Engineer: This site asks a binder to cover exposed hydrophobic patches while also fitting a polar pocket of histidines and aspartates. The target is a metallo-beta-lactamase domain-containing protein from Actinomycetota, and the design is a 67-residue helical minibinder.

Target sequence: MTNDTQHQHPHTHDHGHQRPPKQEQEDASTDITEVAPGILRSQLPIAMPGLGHVNCYLMEDERGVAVVDPGLPGEDSWVHLVDRLKRADYEVADVHTIVVTHSHPDHYGGAMRLRYETNADIVTHETFRTIWDAAEMDDDEDSSNLEINSADDQAAALERYFSRPSPWGGKRAGPSPEFLERLRKAGESAGGSFSIPAPTVPLADGQTIKLARREWVAMHTPGHTYDHLCLFDPEHGVVLTGDHVLPSITPHISGLTPQSDPLAEFFASLVRMEDLGDVTVALPAHGHPFADLGGRARHIIDHHEERLDTIRNATHDLPNGTVSDFMRVLFRERSWGDMAESETYAHLEHLRELGELTRSESDGFASYATTE

Starting binder: MIDKLFELLQKLAVEKNDPKIIELGFLVMIDEGQISPSDYDDLYDALIDFIAKTFGLTREEVIEKLN

Backbone model:
């Protein structure tokens, strides 16, 4: 655990077992950097495990500025967002468009306050959906954009979300009763709850939008989340990749999704990145711009193919293994838990969809056997 | 172990009883780990570092509380 090895050793004066952070784990810089014509990278601090910042890109045009992925909800992140806009010579009032690449809070969190302050459009892929939408049980009358206006409403939605059984059996790990009580009290004291973005411009795959004085092609890239959106500028070879392709880490692929084969969707989405050709720069939501988008996408595919091969080989010793059994083969004991089971389930279901495994159920738990 | 780190996060957030930290813990739970568990050492270490920073603890103190 405590022994880290720097891949690059630019200096050796440090003493002992330092681990260099991966790009995505670096602290947010206050620098504003032009990363493509009329596109500035700003970085907002985030306090999420394994990530140090989110890249909030600023796309300049005659209307002012569009922002991409405006950070975490809350006042602390807002203060940083306002500071970054000012460093780029903009005010909040100059924001005309908010692009959200996917439904994770460190990307969508500043969107509703920006819209409240500016009436800016909120642009997403048309499938944009948060856990609040998934927690909805009344599919009958109410319109549209759910307002979850209190900490009580959000705590109840979270409890309902985690009370659903896992698709592979057993219970989900959910928040403790004590934590839910504190959440309710925190919301009562603050007089509110987190605002959930309501998209105003949902984009279909292949639809175009004009930002930074040029056309961008919306690409639906499900995998990490079902609603993931990339934007591609074919004229300059620029891609906003969100979390779909990250320069040095691998995004989580969850089996907790309505889709039957999220890994197949992720592979198809990665192949689309590989097939773009002439990409000059990829602009990830975390870490640094990078040039070899196709090569990185292929590397992520190969990583998952190796994991699938590990499962294939393990079927010889696990002739009717549960998801938990295969998780123990794929991951070291320190990683065992709901996340590892979820990703294992996604890989097992992928092999089942390919016809390589069959699924049975015993005592409410899924198990898998090779079709050979 | 990852599940135990999430349990520890919740316990420490409840004990601290700071609305900002409670809301942060909530955000972490709904974000559900953007990093694949296939990067076990990275995620495990990232969660330890996150808890250490959030609660003003050393990594060693976090690991000790986990046991």
């Amino acid at each position: 655990m405590t022994n880290d090895t720097q891949h690059q050793h630019p200096h050796t004066h440090d003493h002992g077992h330092q681990r260099p952070p991966k790009q995505e784990q670096e602290d947010a810089s206050t620098d504003i950097t032009e990363v493509a014509p009329g596109i500035l990278r700003s970085q907002l601090p985030i306090a999420m495990p394994g990530l140090g910042h989110v890249n909030c890109y600023l796309m300049e045009d005659e209307r002012g500025v569009a922002v991409v992925d405006p950070g975490l909800p809350g006042e602390d992140s807002w203060v940083h967002l306002v500071d970054r806009l000012k460093r780029a010579d903009y005010e909040v009032a100059d924001v005309h468009t908010i692009v959200v690449t996917h439904s994770h809070p460190d990307h969508y969190g500043g969107a509703m306050r920006l819209r409240y302050e500016t009436n800016a459009d909120i642009v997403t892929h048309e499938t944009f959906r948060t856990i609040w939408d998934a927690a909805e049980m009344d599919d009958d009358e109410d319109s549209s954009n759910l307002e979850i206006n209190s900490a009580d409403d959000q705590a109840a939605a979270l409890e309902r979300y985690f009370s659903r059984p896992s698709p592979w059996g057993g219970k989900r790990a959910g928040p403790s009763p004590e934590f839910l009580e504190r959440l309710r009290k925190a919301g009562e004291s603050a007089g509110g709850s987190f605002s959930i973005p309501a998209p105003t411009v949902p984009l279909a795959d292949g639809q175009t939008i004009k930002l930074a004085r040029r056309e961008w092609v919306a690409m639906h890239t499900p995998g990490h989340t079902y609603d993931h959106l990339c934007l591609f500028d074919p004229e300059h070879g620029v891609v906003l990749t969100g979390d779909h392709v990250l320069p040095s880490i691998t995004p989580h692929i969850s089996g907790l999704t309505p889709q039957s084969d999220p890994l197949a969707e992720f592979f198809a989405s990665l192949v689309r990145m590989e097939d773009l050709g002439d990409v000059t720069v990829a602009l990830p939501a975390h870490g640094h711009p990078f040039a070899d988008l196709g090569g990185r996408a292929r590397h992520i595919i190969d990583h998952h193919e190796e994991r699938l091969d590990t499962i294939r080989n393990a079927t010889h010793d696990l002739p009717n293994g549960t998801v938990s059994d295969f998780m123990r083969v794929l991951f070291r004991e320190r990683s065992w838990g709901d996340m590892a089971e979820s990703e294992t389930y996604a890989h097992l279901e992928h092999l089942r969809e390919l016809g390589e495994l069959t699924r049975s159920e015993s005592d409410g738990f899924a198990s898998y056997a090779t079709t050979e | 172990m990852i599940d135990k780190l999430f349990e520890l996060l919740q316990k420490l957030a409840v004990e601290k009883n700071d609305p900002k930290i409670i809301e942060l813990g909530f955000l972490v739970m709904i974000d559900e780990g953007q990093i694949s568990p296939s990067d076990y050492d990275d995620l495990y270490d990232a969660l330890i570092d996150f808890i250490a920073k959030t609660f003003g603890l050393t990594r060693e103190e976090v690991i000790e509380k986990l046991n």

Analyst: Every structure and binding effect here is a computational prediction, not a measurement.

Engineer: What comes of changing the binder's aspartate 45 to lysine?

Analyst: It is predicted to be tolerated, with no real gain. Neither side chain keeps a target contact from this spot in helix 3, which may be why reversing the charge matters little. The starting design remains the template, the best design so far, on which each round builds.

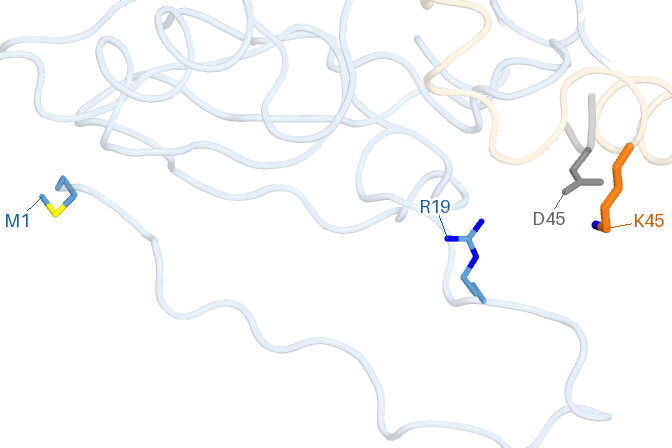
Aspartate 45 to lysine, with the old side chain gray, the new one orange, and target Met1 and Arg19 blue. The close-ups each come from a single predicted structure, whose polar contacts are dashed; the text goes by what most predictions agree on, which may be fewer bonds.

Engineer: How about alanine 13 to glutamate, valine 14 to glutamine and alanine 46 to asparagine?

Analyst: That is a far poorer predicted binder, and the template stays. In helix 1, Ala13 and Val14 both lie against target Phe179, whereas their replacements engage only target Arg182. Asn46 meets target Gly50, the binder shifts, and its Gln10 also leaves Phe179. Lost nonpolar cover on that ring is a plausible cause, though no mutation is isolated.

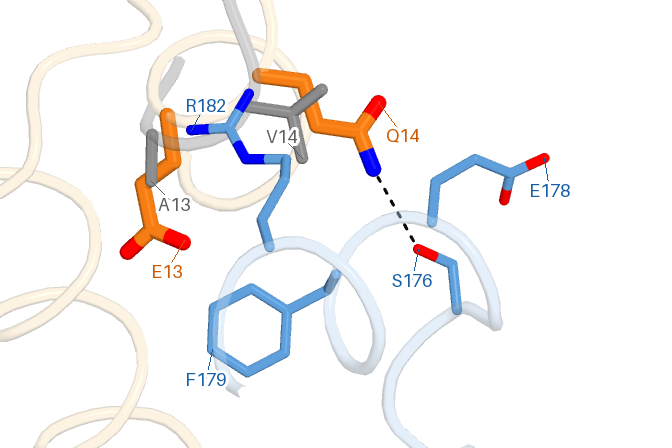
Valine 14 to glutamine and alanine 13 to glutamate, with target Glu178, Phe179 and Arg182.

Engineer: And glutamine 34 to glutamate?

Analyst: Predicted binding is about the same, so it is not adopted. At the end of helix 2, both side chains rest on target Leu51 and His104. Glutamate trades hydrogen bonds with target Asp106 and His252 for one with His107, and puts negative charge near Asp106 and Asp243. Gains and costs may cancel.

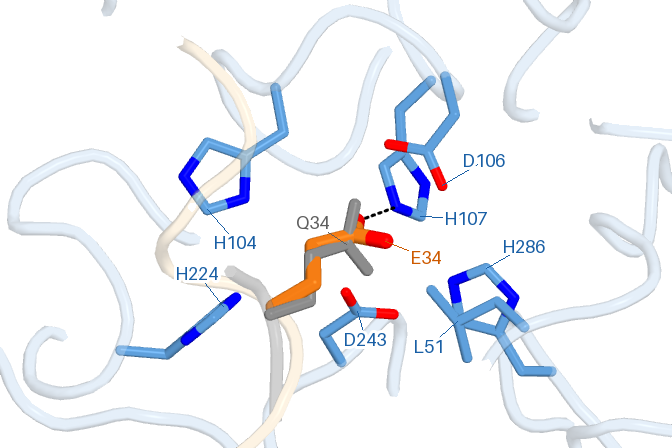
Glutamine 34 to glutamate, with target His104, Asp106, His107 and Asp243.

Engineer: What does arginine 59 to aspartate do?

Analyst: It makes little difference in silico, and the template is unchanged. This helix 4 position has no lasting contact with the target, whichever charge it carries.

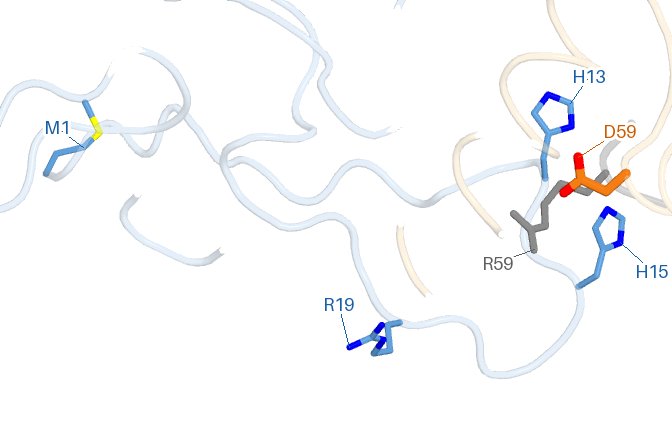
Arginine 59 to aspartate, with target Met1, His13, His15 and Arg19.

Engineer: What about glutamate 23 to valine?

Analyst: Valine is predicted to be tolerated, but is not carried forward. Both residues touch target Phe194 from helix 2, suggesting that the carboxylate is dispensable.

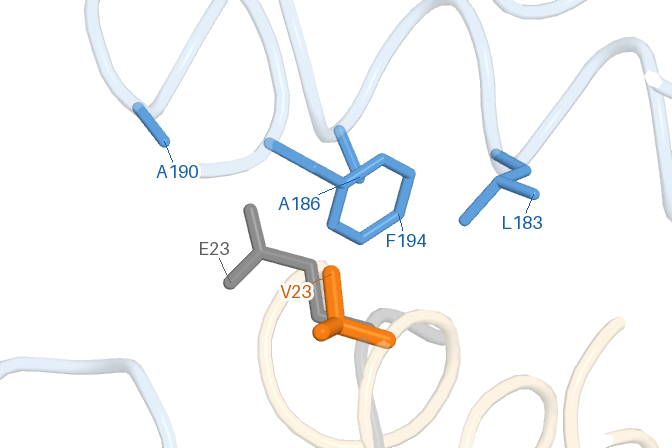
Glutamate 23 to valine, with target Leu183, Ala186, Ala190 and Phe194.

Engineer: Suppose a round combines glutamate 23 to phenylalanine, tyrosine 40 to phenylalanine and aspartate 42 to glutamate.

Analyst: The set is predicted to be severely damaging and is dropped. In the template, Glu23 touches target Phe194, while the binder's loop residues Tyr40 and Asp42 make little or no contact. The variant cannot be placed reliably on the target, so contacts cannot explain the loss.

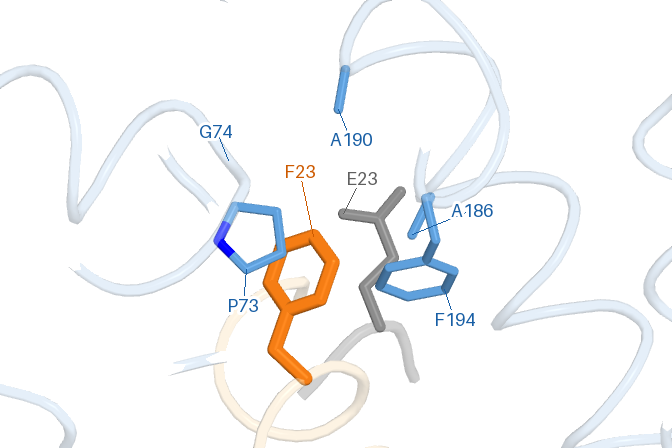
Glutamate 23 to phenylalanine, with target Pro73, Ala190 and Phe194.

Engineer: How does leucine 47 to phenylalanine fare?

Analyst: It is a better predicted binder and becomes the template. Both helix 3 residues sit against target Pro49, but an aromatic face may fit the proline ring better. Binder Ile2 also gains a backbone hydrogen bond with target Trp336, and binder Asp41 a salt bridge with target Arg334.

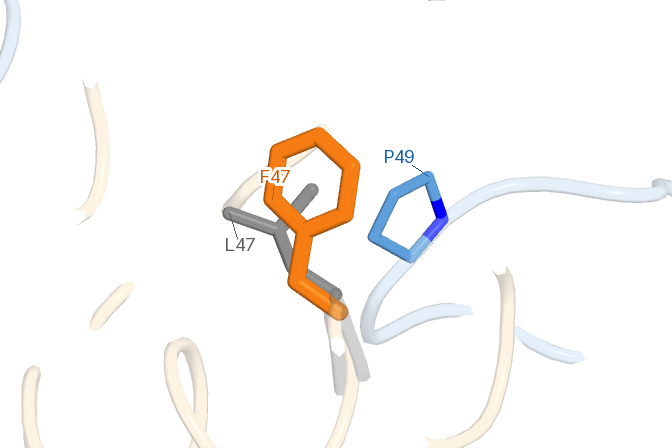
Leucine 47 to phenylalanine, with target Pro49.

Engineer: And methionine 29 to tyrosine?

Analyst: That is predicted to weaken binding, so Met29 stays. From helix 2, methionine contacts target Pro175 and Phe179. Tyrosine keeps Pro175, reaches Phe162 and hydrogen-bonds to the target backbone at Ala173 and Gly174, but leaves Phe179. Binder Ile2 also loses contacts. The new hydrogen bonds may not repay the lost packing and the cost of taking a hydroxyl out of water.

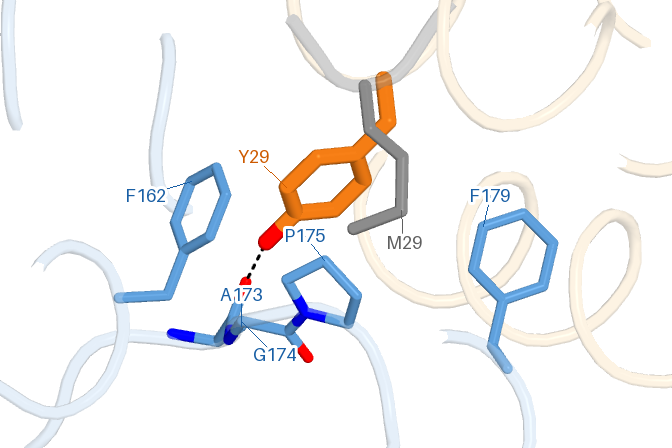
Methionine 29 to tyrosine, with target Phe162, Gly174, Pro175 and Phe179.

Engineer: What follows from phenylalanine 26 to lysine, leucine 27 to valine and phenylalanine 50 to isoleucine?

Analyst: The variant underperforms badly in silico and is discarded. Phe26, in helix 2, fills a hydrophobic pocket of target Trp132, Leu158, Phe179, Leu183 and Phe194. Lysine hydrogen-bonds to target Gln154 but loses Trp132 and Phe179. Val27 no longer reaches Phe194, and Ile50 only grazes target Ala47, Met48 and Pro49, which Phe50 covers. Burying a charge and shrinking two side chains could each contribute.

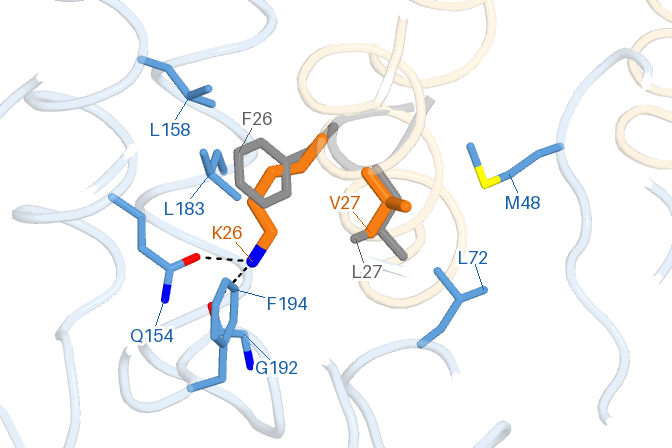
Phenylalanine 26 to lysine and leucine 27 to valine, with target Gln154, Leu158, Leu183 and Phe194.

Engineer: Consider glutamate 23 to glycine, tyrosine 40 to arginine and leucine 43 to tyrosine.

Analyst: Together they leave predicted binding about level, and the template holds. Gly23 gives up target Phe194. Arg40 keeps target Ser335 and adds Phe331, while Tyr43 keeps target Pro49 and adds Met339. These changes may offset one another, or each may matter little.

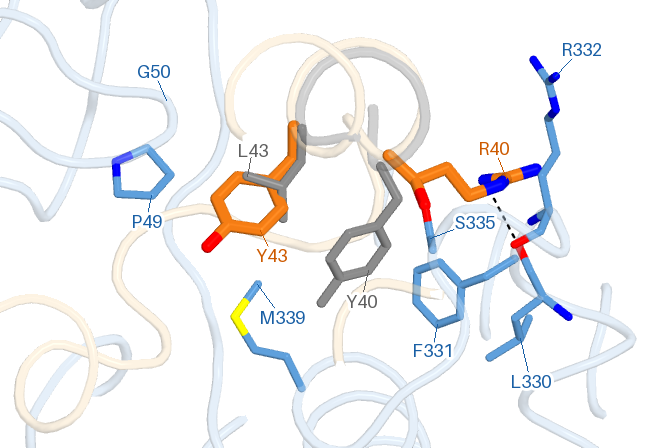
Tyrosine 40 to arginine and leucine 43 to tyrosine, with target Pro49, Phe331, Ser335 and Met339.

Engineer: What happens with glycine 33 to asparagine?

Analyst: It is predicted to be tolerated, without displacing the template. Late in helix 2, glycine only brushes target His104, His224 and His252, whereas asparagine leans on target Met339. There seems to be room for a side chain, but little reward for this one.

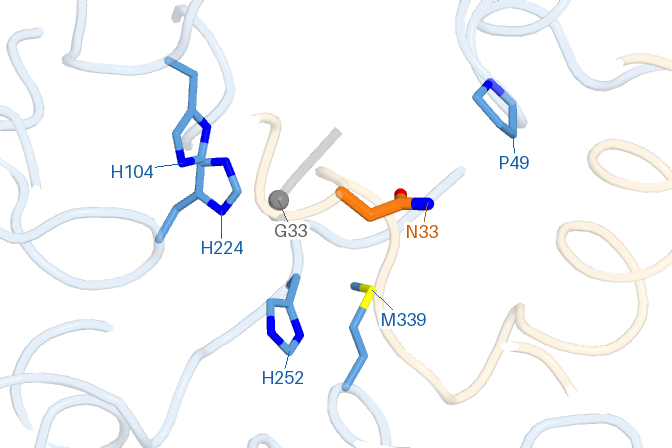
Glycine 33 to asparagine, with target His104, His224, His252 and Met339.

Engineer: And glutamate 23 to aspartate, leucine 27 to phenylalanine and phenylalanine 47 to lysine?

Analyst: They give a poorer predicted binder and are not kept. Asp23 loses target Phe194, and Phe27 keeps none of leucine's contacts with target Pro73, Pro105 and Phe194. Lys47 still touches target Pro49, but has no ring to offer it. Poorer hydrophobic fit is a reasonable inference, though the blame cannot be divided.

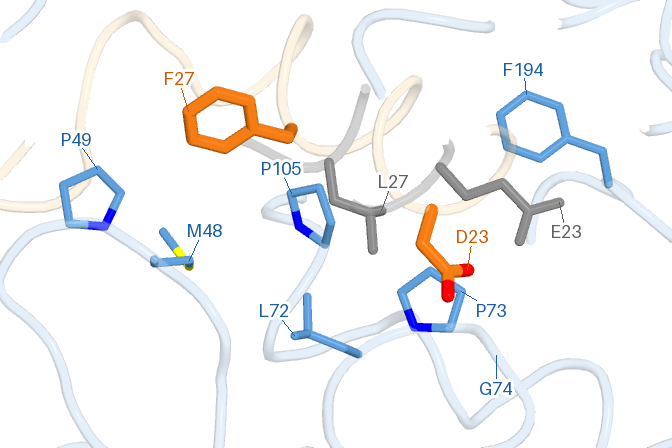
Leucine 27 to phenylalanine and glutamate 23 to aspartate, with target Pro73, Pro105 and Phe194.

Engineer: How about phenylalanine 26 to methionine, glutamine 34 to glutamate and serine 36 to valine?

Analyst: This combination is predicted to strengthen binding and becomes the template. Flexible Met26 touches the same pocket residues as phenylalanine. Glu34 exchanges glutamine's hydrogen bond, here with target His286, for bonds with His107 and His224. In the following loop, Val36 lies against target Pro251 and His252 instead of serine's partner, Thr250. Glu34 alone is neutral in the starting design, so the gain may come from the other mutations or from the combination.

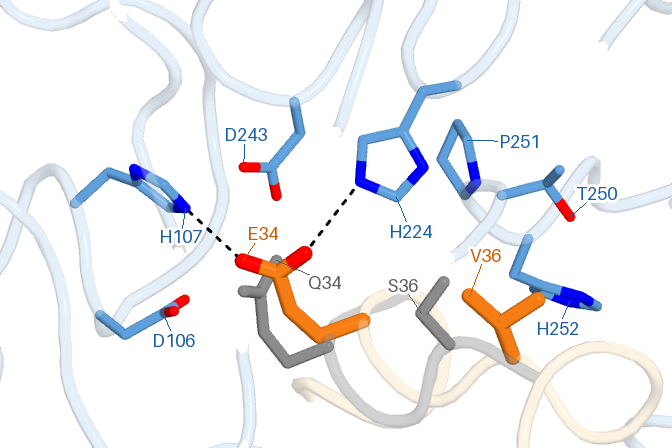
Glutamine 34 to glutamate and serine 36 to valine, with target His107, His224, Pro251 and His252.

Engineer: What of methionine 26 to phenylalanine, glutamate 32 to valine and leucine 43 to asparagine?

Analyst: That underperforms the template in silico and is set aside. Phe26 returns to the pocket, touching target Gln154 but missing Phe179. Val32 meets target Met339 as glutamate does, and neither residue at binder position 43 has a persistent contact. Valine and asparagine generally suit helices less well than the residues they replace, so the loss need not come from position 26.

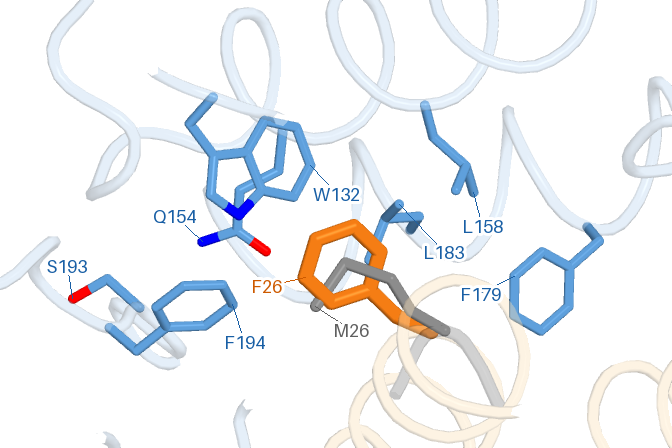
Methionine 26 to phenylalanine, with target Trp132, Gln154, Phe179 and Phe194.

Engineer: Which design is best overall?

Analyst: The best predicted binder carries leucine 47 to phenylalanine, phenylalanine 26 to methionine, glutamine 34 to glutamate and serine 36 to valine. It outperforms the start in silico, with a confidently modelled interface.

Final binder: MIDKLFELLQKLAVEKNDPKIIELGMLVMIDEGEIVPSDYDDLYDAFIDFIAKTFGLTREEVIEKLN

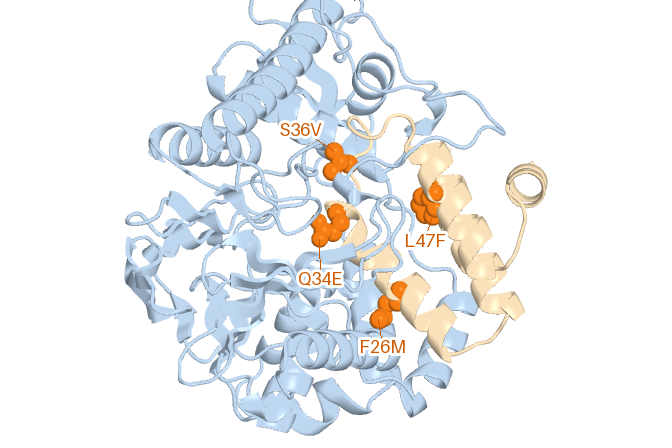
The whole final complex, with the target pale blue, the binder pale orange and side chains that differ from the start as orange spheres.

Engineer: So what does this target want from a binder?

Analyst: The predictions favor well-fitted hydrophobic packing. The clearest evidence is for an aromatic ring at binder position 47 against target Pro49, alongside binder Phe50. Methionine is preferred to tyrosine at 29. Combined mutations suggest keeping nonpolar residues at 13 and 14 near target Phe179, a hydrophobic side chain such as methionine at 26, and leucine at 27. Binder Glu34 among the target's histidines and Val36 beside its Pro251 are favored only as a set with Met26.

Charge reversals at binder positions 45 and 59 bring no predicted gain. With the caution due to grouped mutations, the predictions argue against a charge in the pocket around 26, polar replacements at 13 and 14, and reshaping Leu27 or shrinking Phe50.